Ranking variants of a minibinder against a Chloroflexia alkaline-shock protein

The target is an alkaline-shock protein from Chloroflexia.

Target sequence: MTQAAGSVSVAPHVLNNLIALAVREVPGIARLGTSPRARSRLRGDGIALAIGADGVNADCYLVALPDTNLVDLGIAVQATVAAVIRELAGMVVREVNVYIQDVEAANA

Starting binder sequence: NPLDDLVYRAYTILKLTDELLEKLLEQVKRAKEKLPGFEITAEEVIDEDGIRYLRIERVKKEQ

Predicted structure:
Amino acid sequence: MTQAAGSVSVAPHVLNNLIALAVREVPGIARLGTSPRARSRLRGDGIALAIGADGVNADCYLVALPDTNLVDLGIAVQATVAAVIRELAGMVVREVNVYIQDVEAANA
Amino acid sequence: NPLDDLVYRAYTILKLTDELLEKLLEQVKRAKEKLPGFEITAEEVIDEDGIRYLRIERVKKEQ
């Protein structure tokens, strides 16, 4: 491994994957959704990142399980995403937006 | 941290029915009770495709 002071920051796709993995583990998530604004046509990519000089904006698209408190879910996802960006990637978080696109049919 | 009042926004994009909207508004009310240090607002939004959803914002109070 090459030692590099002030080395490469986390690549956007790596950060995207880390966030996606973490969000999938939040109680109440059925699956990640699809970003309607994905520039690169990333199918199945429910995490859209905008990385700028003053921090990261993350848009998270998801489908919830039935009987889930959707407001509490959104807050929990925001906290999880912010933690990944700050703690694993060492970046400033500007905004985390959560979009619950659907709720799965009843859990039977 | 003077910037720790990061604006967290929970946006809900759902096929809103009257029943779902009532449920979401109750959830907003309960979230306000749990998080007295934040102002929580909910706003109905219609996007370009006519999809009705509830935009929820959580902003730290300036007190």

All structures and binding outcomes here come from computation rather than measurement.

The first mutant, A31G, is predicted to bind less tightly than the incumbent, meaning the best design so far, here the starting sequence. Ala31, in the binder's first helix, only grazes target Val71, and with glycine the complex cannot be modelled reliably. Glycine's flexibility may destabilize the helix. Alanine stays.

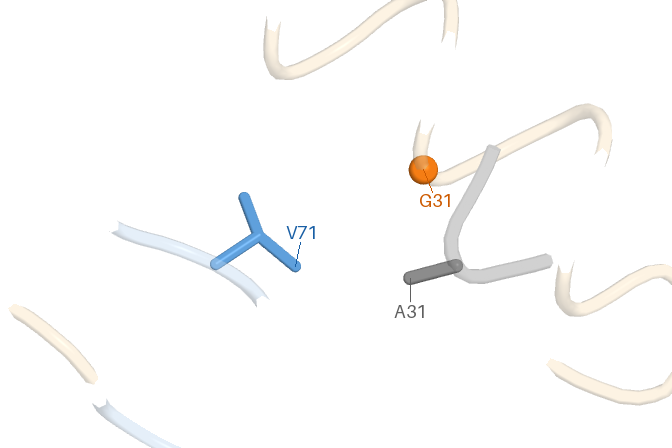
A31G near target Val71, with the old side chain in gray, the new in orange and target residues in blue. Only one of the repeated predictions is pictured each time, with dashes for its possible hydrogen bonds; a bond that most other predictions lack is treated as absent in the text.

Swap in Q27M and the design ends up a far weaker binder in the prediction. Gln27, on the same helix, rests against target Asn69 and Val71 and hydrogen-bonds to the backbone of target Leu70. Methionine has no amide to make that bond, which may explain why no trustworthy pose emerges. Glutamine stays.

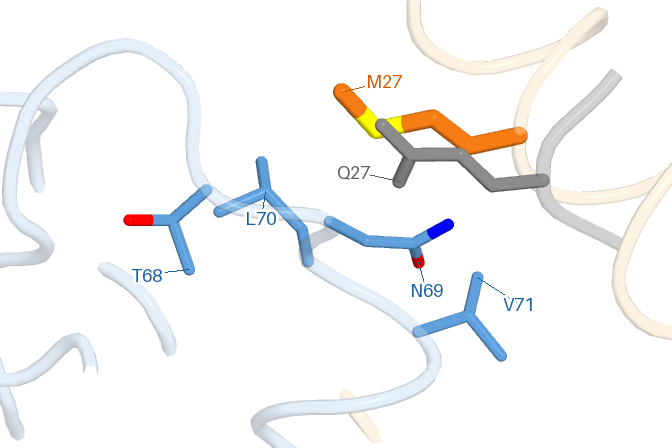
Q27M beside target Asn69, Leu70 and Val71.

Put simply, A10F is expected to leave the binder sticking much as before. Ala10, in the binder's first strand, lightly brushes target Gln78 and Val98, while phenylalanine lies against target Val71 and Val98. The ring finds hydrophobic partners but brings no clear gain, so it is not kept.

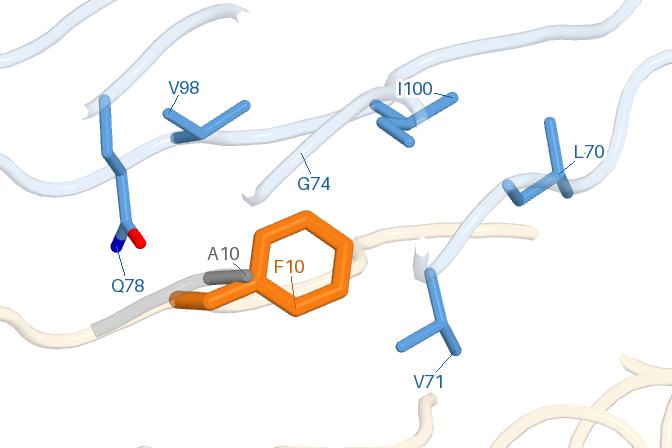
A10F among target Val71, Gln78 and Val98.

Introduce I13M and what you get is an improvement in predicted binding. At this first-strand position, both residues lean on target Tyr99 and share a backbone hydrogen bond with target Ile100. The contacts do not explain the gain, though flexible methionine may fit the aromatic ring better. This mutant becomes the incumbent.

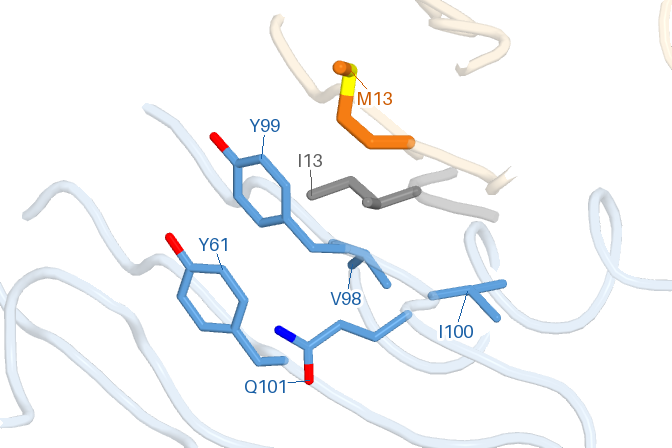
I13M beside target Tyr99 and Ile100.

All told, the L3M mutant is computed to bind about as strongly as the incumbent. Leu3, in the binder's opening loop, skims target Ile75 and Ala79. Methionine settles against Ile75, as does binder Leu6, but binder Arg58 leaves it and binder Arg9 loses its salt bridge to target Glu95. Gains and losses seem to cancel, and leucine stays.

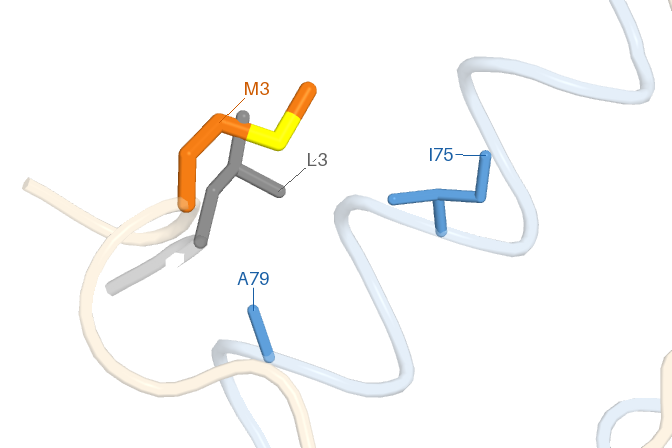
L3M near target Ile75 and Ala79.

The V7T mutant is predicted to bind far more tightly than the incumbent. Val7, in the opening loop, lies against target Glu95, whereas threonine, similar in shape but bearing a hydroxyl, hydrogen-bonds to target Arg86. The binder repositions, and its Tyr8 now meets target Ala82 and Arg86 and bonds to the backbone of target Gln78. A polar residue plausibly suits these charged surroundings, though the new pose may matter as much. The incumbent is now I13M/V7T.

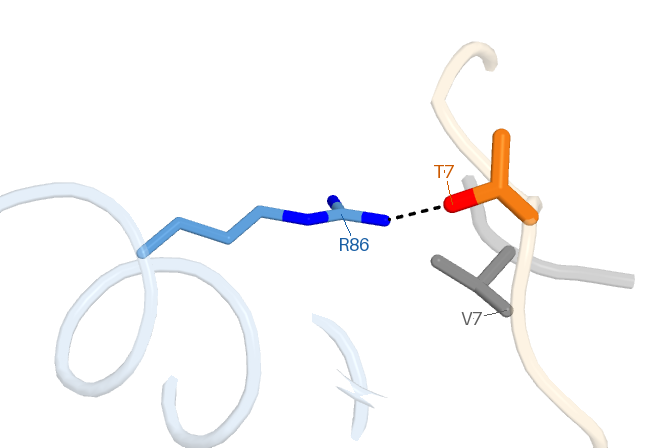
V7T near target Arg86, with the old binder laid onto the new pose.

Swap in Y53W and the design ends up a weaker binder in the model. Tyr53, in the binder's third strand, hardly reaches target Tyr99. The larger tryptophan does nestle against it, but the salt bridge between binder Arg9 and target Glu95 disappears. The added contact apparently fails to repay its cost elsewhere, so tyrosine stays.

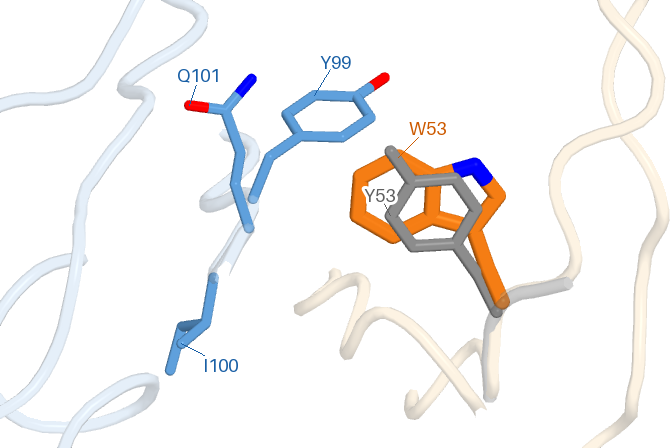
Y53W near target Tyr99, Ile100 and Gln101.

Put simply, A10E is predicted to make the binder stick far less tightly. In the incumbent, Ala10 sits against target Gln78. Glutamate meets target Ile100 instead and the binder moves, breaking hydrogen bonds from its Asp5 and Thr7 to target Arg86 and from its Tyr8 to target Gln78. A charge beside hydrophobic residues is probably costly, despite some new packing by the opening loop. The mutation is dropped.

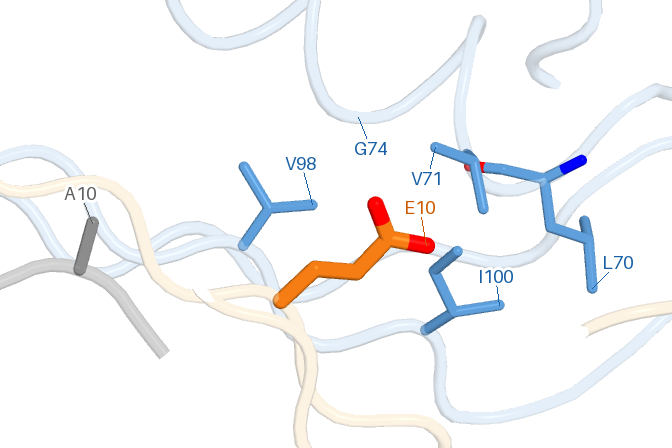
A10E near target Val98 and Ile100, with the old binder laid onto the new pose.

Introduce A10Q and what you get is a decline in computed binding. Glutamine trades alanine's contact with target Gln78 for a hydrogen bond to the backbone of target Leu70, but the binder again moves and loses the same bonds. Since phenylalanine is tolerated in an earlier design, polarity may matter more than bulk here, with charge worst of all. Alanine stays.

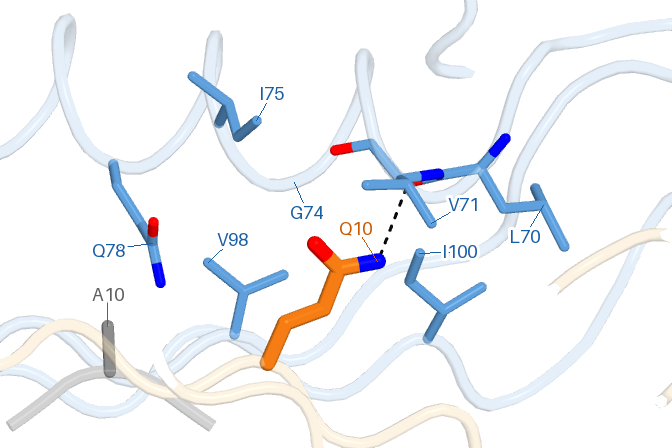
A10Q near target Leu70 and Gln78, with the old binder laid onto the new pose.

All told, the L14V mutant is modelled as binding more strongly. Leu14, in the first strand, touches target Leu70 and Ile100, and valine retains only Ile100. Binder Asp5 settles onto target Ala79 and Ala83, while binder Thr7 and Tyr8 give up their hydrogen bonds to target Arg86 and Gln78. This exchange offers no clear explanation, although valine's preference for strands may help. The incumbent becomes I13M/V7T/L14V.

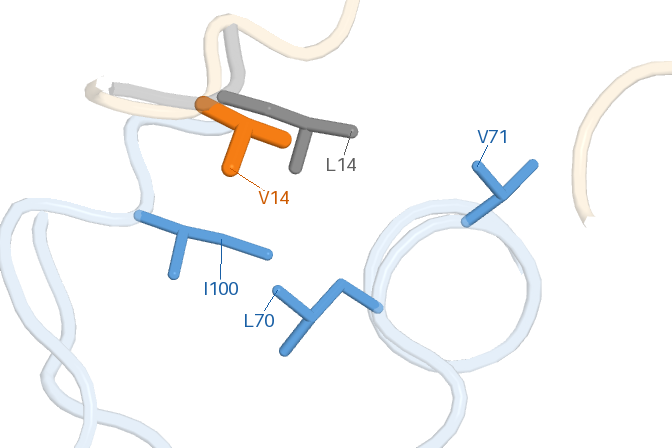
L14V near target Leu70 and Ile100.

The T12V mutant is predicted to bind less tightly than the incumbent. Thr12, in the first strand, hydrogen-bonds to target Gln78 while resting on target Val98 and Ile100. Valine contacts target Gly74 instead, and binder Asp5 loses its seat on the target helix. Because the two side chains are nearly the same size, the missing hydroxyl is the likely cause. Threonine stays.

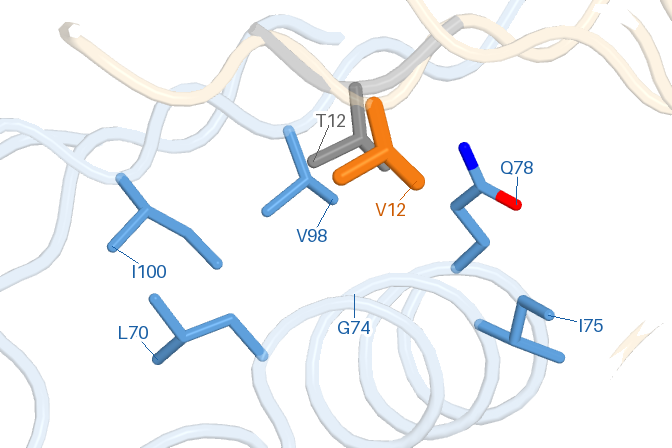
T12V among target Gly74, Gln78, Val98 and Ile100.

Swap in L6Y and the design ends up with much weaker predicted binding. Leu6, in the opening loop, nestles among Ile75, Gln78 and Ala79 of the target helix. Tyrosine finds no lasting partner, and binder Asp5 leaves target Ala79 and Ala83, though it gains a salt bridge to target Arg86. Leucine appears to anchor the loop and is retained.

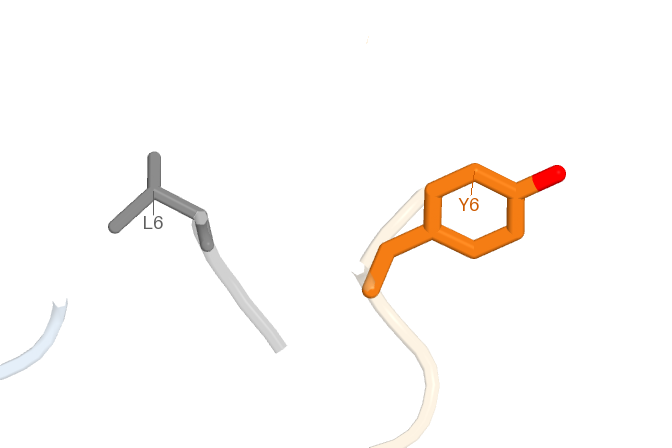
L6Y, with the old binder laid onto the new pose.

Put simply, L6I is expected to make the binder stick far less tightly. Isoleucine holds none of leucine's contacts with the target helix, and binder Asp5 is dislodged again. The two residues are hydrophobic isomers that branch at different carbons, so the site seems to select for shape. The incumbent stands.

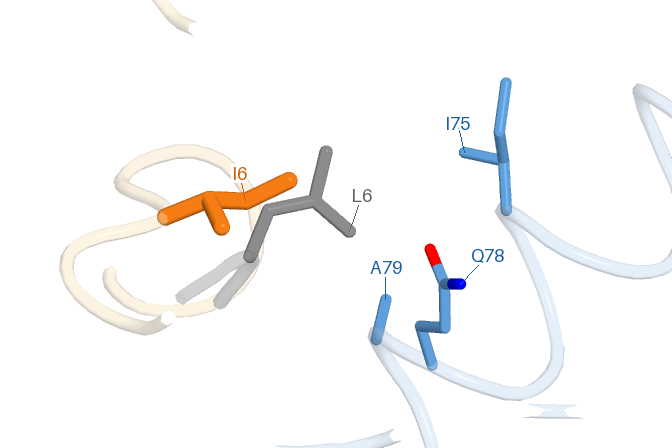
L6I near target Ile75, Gln78 and Ala79.

Introduce Q27E and what you get is no real shift in predicted binding. Like binder Gln27, glutamate lies against target Asn69 and Val71 and hydrogen-bonds to the target backbone at Leu70 and Val71. Nearby, binder Lys23 gains a bond to the backbone of target Thr68, while binder Leu20 leaves target Leu70. Set beside Q27M, this suggests that the position needs an oxygen to accept hydrogen bonds. Glutamine stays.

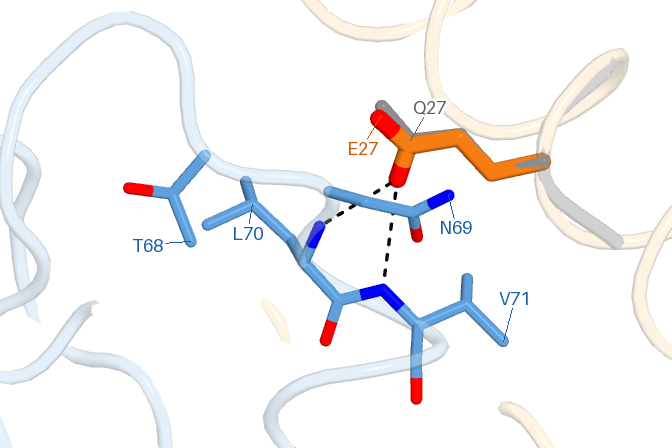
Q27E beside target Thr68, Asn69, Leu70 and Val71.

All told, the M13W mutant is computed to bind much like the incumbent. Tryptophan preserves methionine's backbone pairing with target Val98 and Ile100 and its contact with target Tyr99, and adds packing and a hydrogen bond to target Asn97. The opening loop rearranges, costing binder Asp5 its hold on the target helix and perhaps offsetting the gain. Methionine stays.

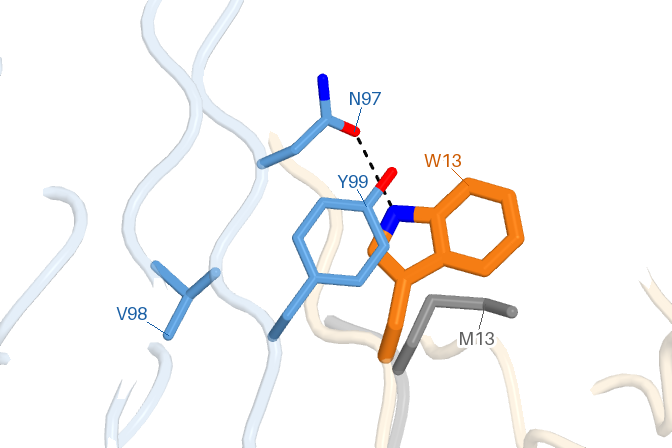
M13W beside target Asn97, Val98 and Tyr99.

The T12I mutant is predicted to bind far less tightly than the incumbent. Isoleucine presses against target Gly74, Ile75 and Gln78, giving up threonine's hydrogen bond to Gln78 and its packing on the target strand. As with valine the hydroxyl is gone, and extra bulk probably deepens the penalty. The mutation is dropped.

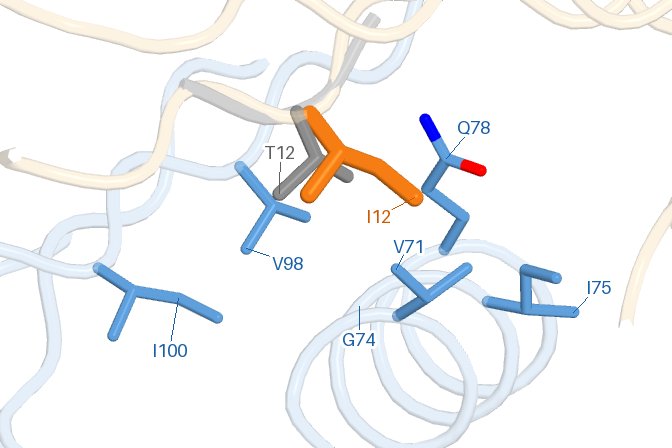
T12I among target Gly74, Ile75 and Gln78.

Swap in D5H and the design ends up a far weaker binder in the model. Binder Asp5 rests on target Ala79 and Ala83 and bonds through its backbone to target Arg86, but lies near the like charge of target Glu87. Histidine removes that repulsion yet makes no stable contact, and binder Leu6 also comes off the helix. Seating the loop seems to outweigh the charge conflict, so aspartate stays.

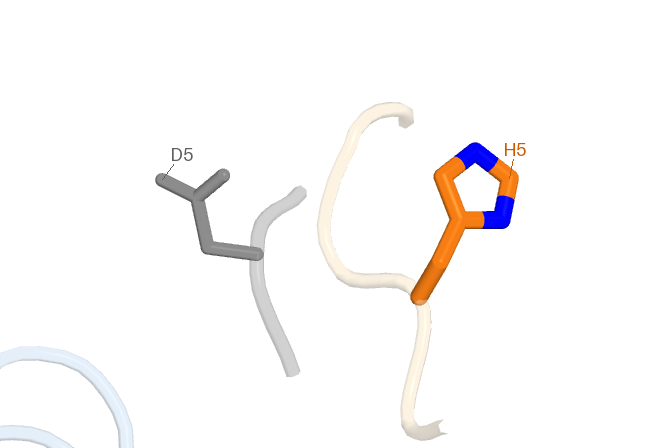
D5H, with the old binder laid onto the new pose.

Put simply, K15R is predicted to make the binder stick less tightly. At this first-strand position, both residues pair with the backbone of target Ile100 and touch target Gln101, so local contacts do not explain the decline. Farther off, the opening loop gains polar contacts while binder Asp5 slips from target Ala79 and Ala83. Lysine stays.

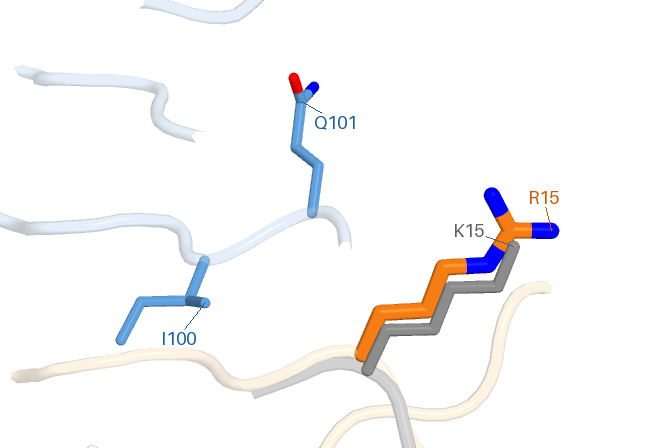
K15R beside target Ile100 and Gln101.

Introduce L6F and what you get is a steep decline in computed binding. Phenylalanine abandons leucine's site on the target helix for target Val93, and binder Asp5 loses its hold too. With tyrosine and isoleucine also faring badly, leucine's particular shape is the simplest explanation. The incumbent stands.

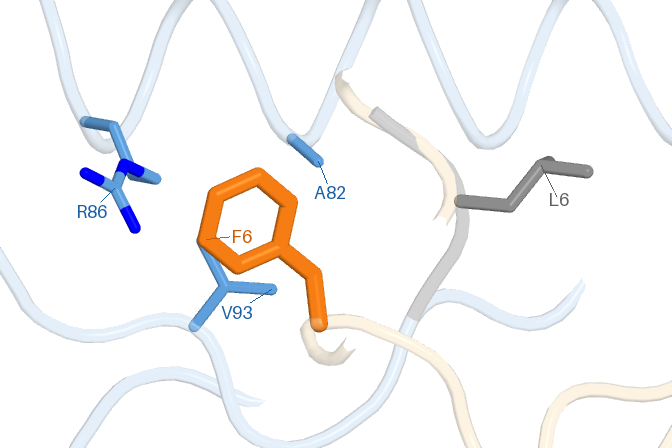
L6F near target Ala82, Arg86 and Val93, with the old binder laid onto the new pose.

The best design of the series is V7T/I13M/L14V. It is predicted to bind far better than the starting design, and its interface is modelled with confidence.

Final binder sequence: NPLDDLTYRAYTMVKLTDELLEKLLEQVKRAKEKLPGFEITAEEVIDEDGIRYLRIERVKKEQ

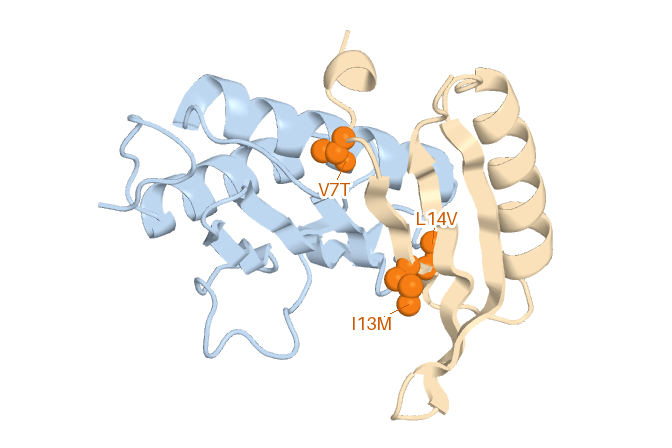
The final complex, with the target in pale blue, the binder in pale orange and side chains that differ from the start as orange spheres.

Against this target, the predictions favor a binder strand whose Tyr11, Met13 and Lys15 pair with the target backbone at Val98 and Ile100. Along that strand, they prefer threonine at position 12 to hydrogen-bond with target Gln78, methionine or tryptophan at 13 to cover target Tyr99, valine over leucine at 14, and lysine over arginine at 15. Long polar side chains at 10 and purely hydrophobic ones at 12 are disfavored.

The predictions also favor an opening loop seated on the target helix, with aspartate at binder position 5, leucine at 6 against target Ile75, Gln78 and Ala79, and threonine rather than valine at 7. In the binder's first helix, they call for glutamine or glutamate at 27 to bond with the target backbone at Leu70 and Val71. They argue against histidine at 5, isoleucine or aromatic rings at 6, methionine at 27, glycine at 31 and tryptophan at 53. Across these mutants, predicted binding tends to reward exact fit and well-placed hydrogen bonds more than added bulk.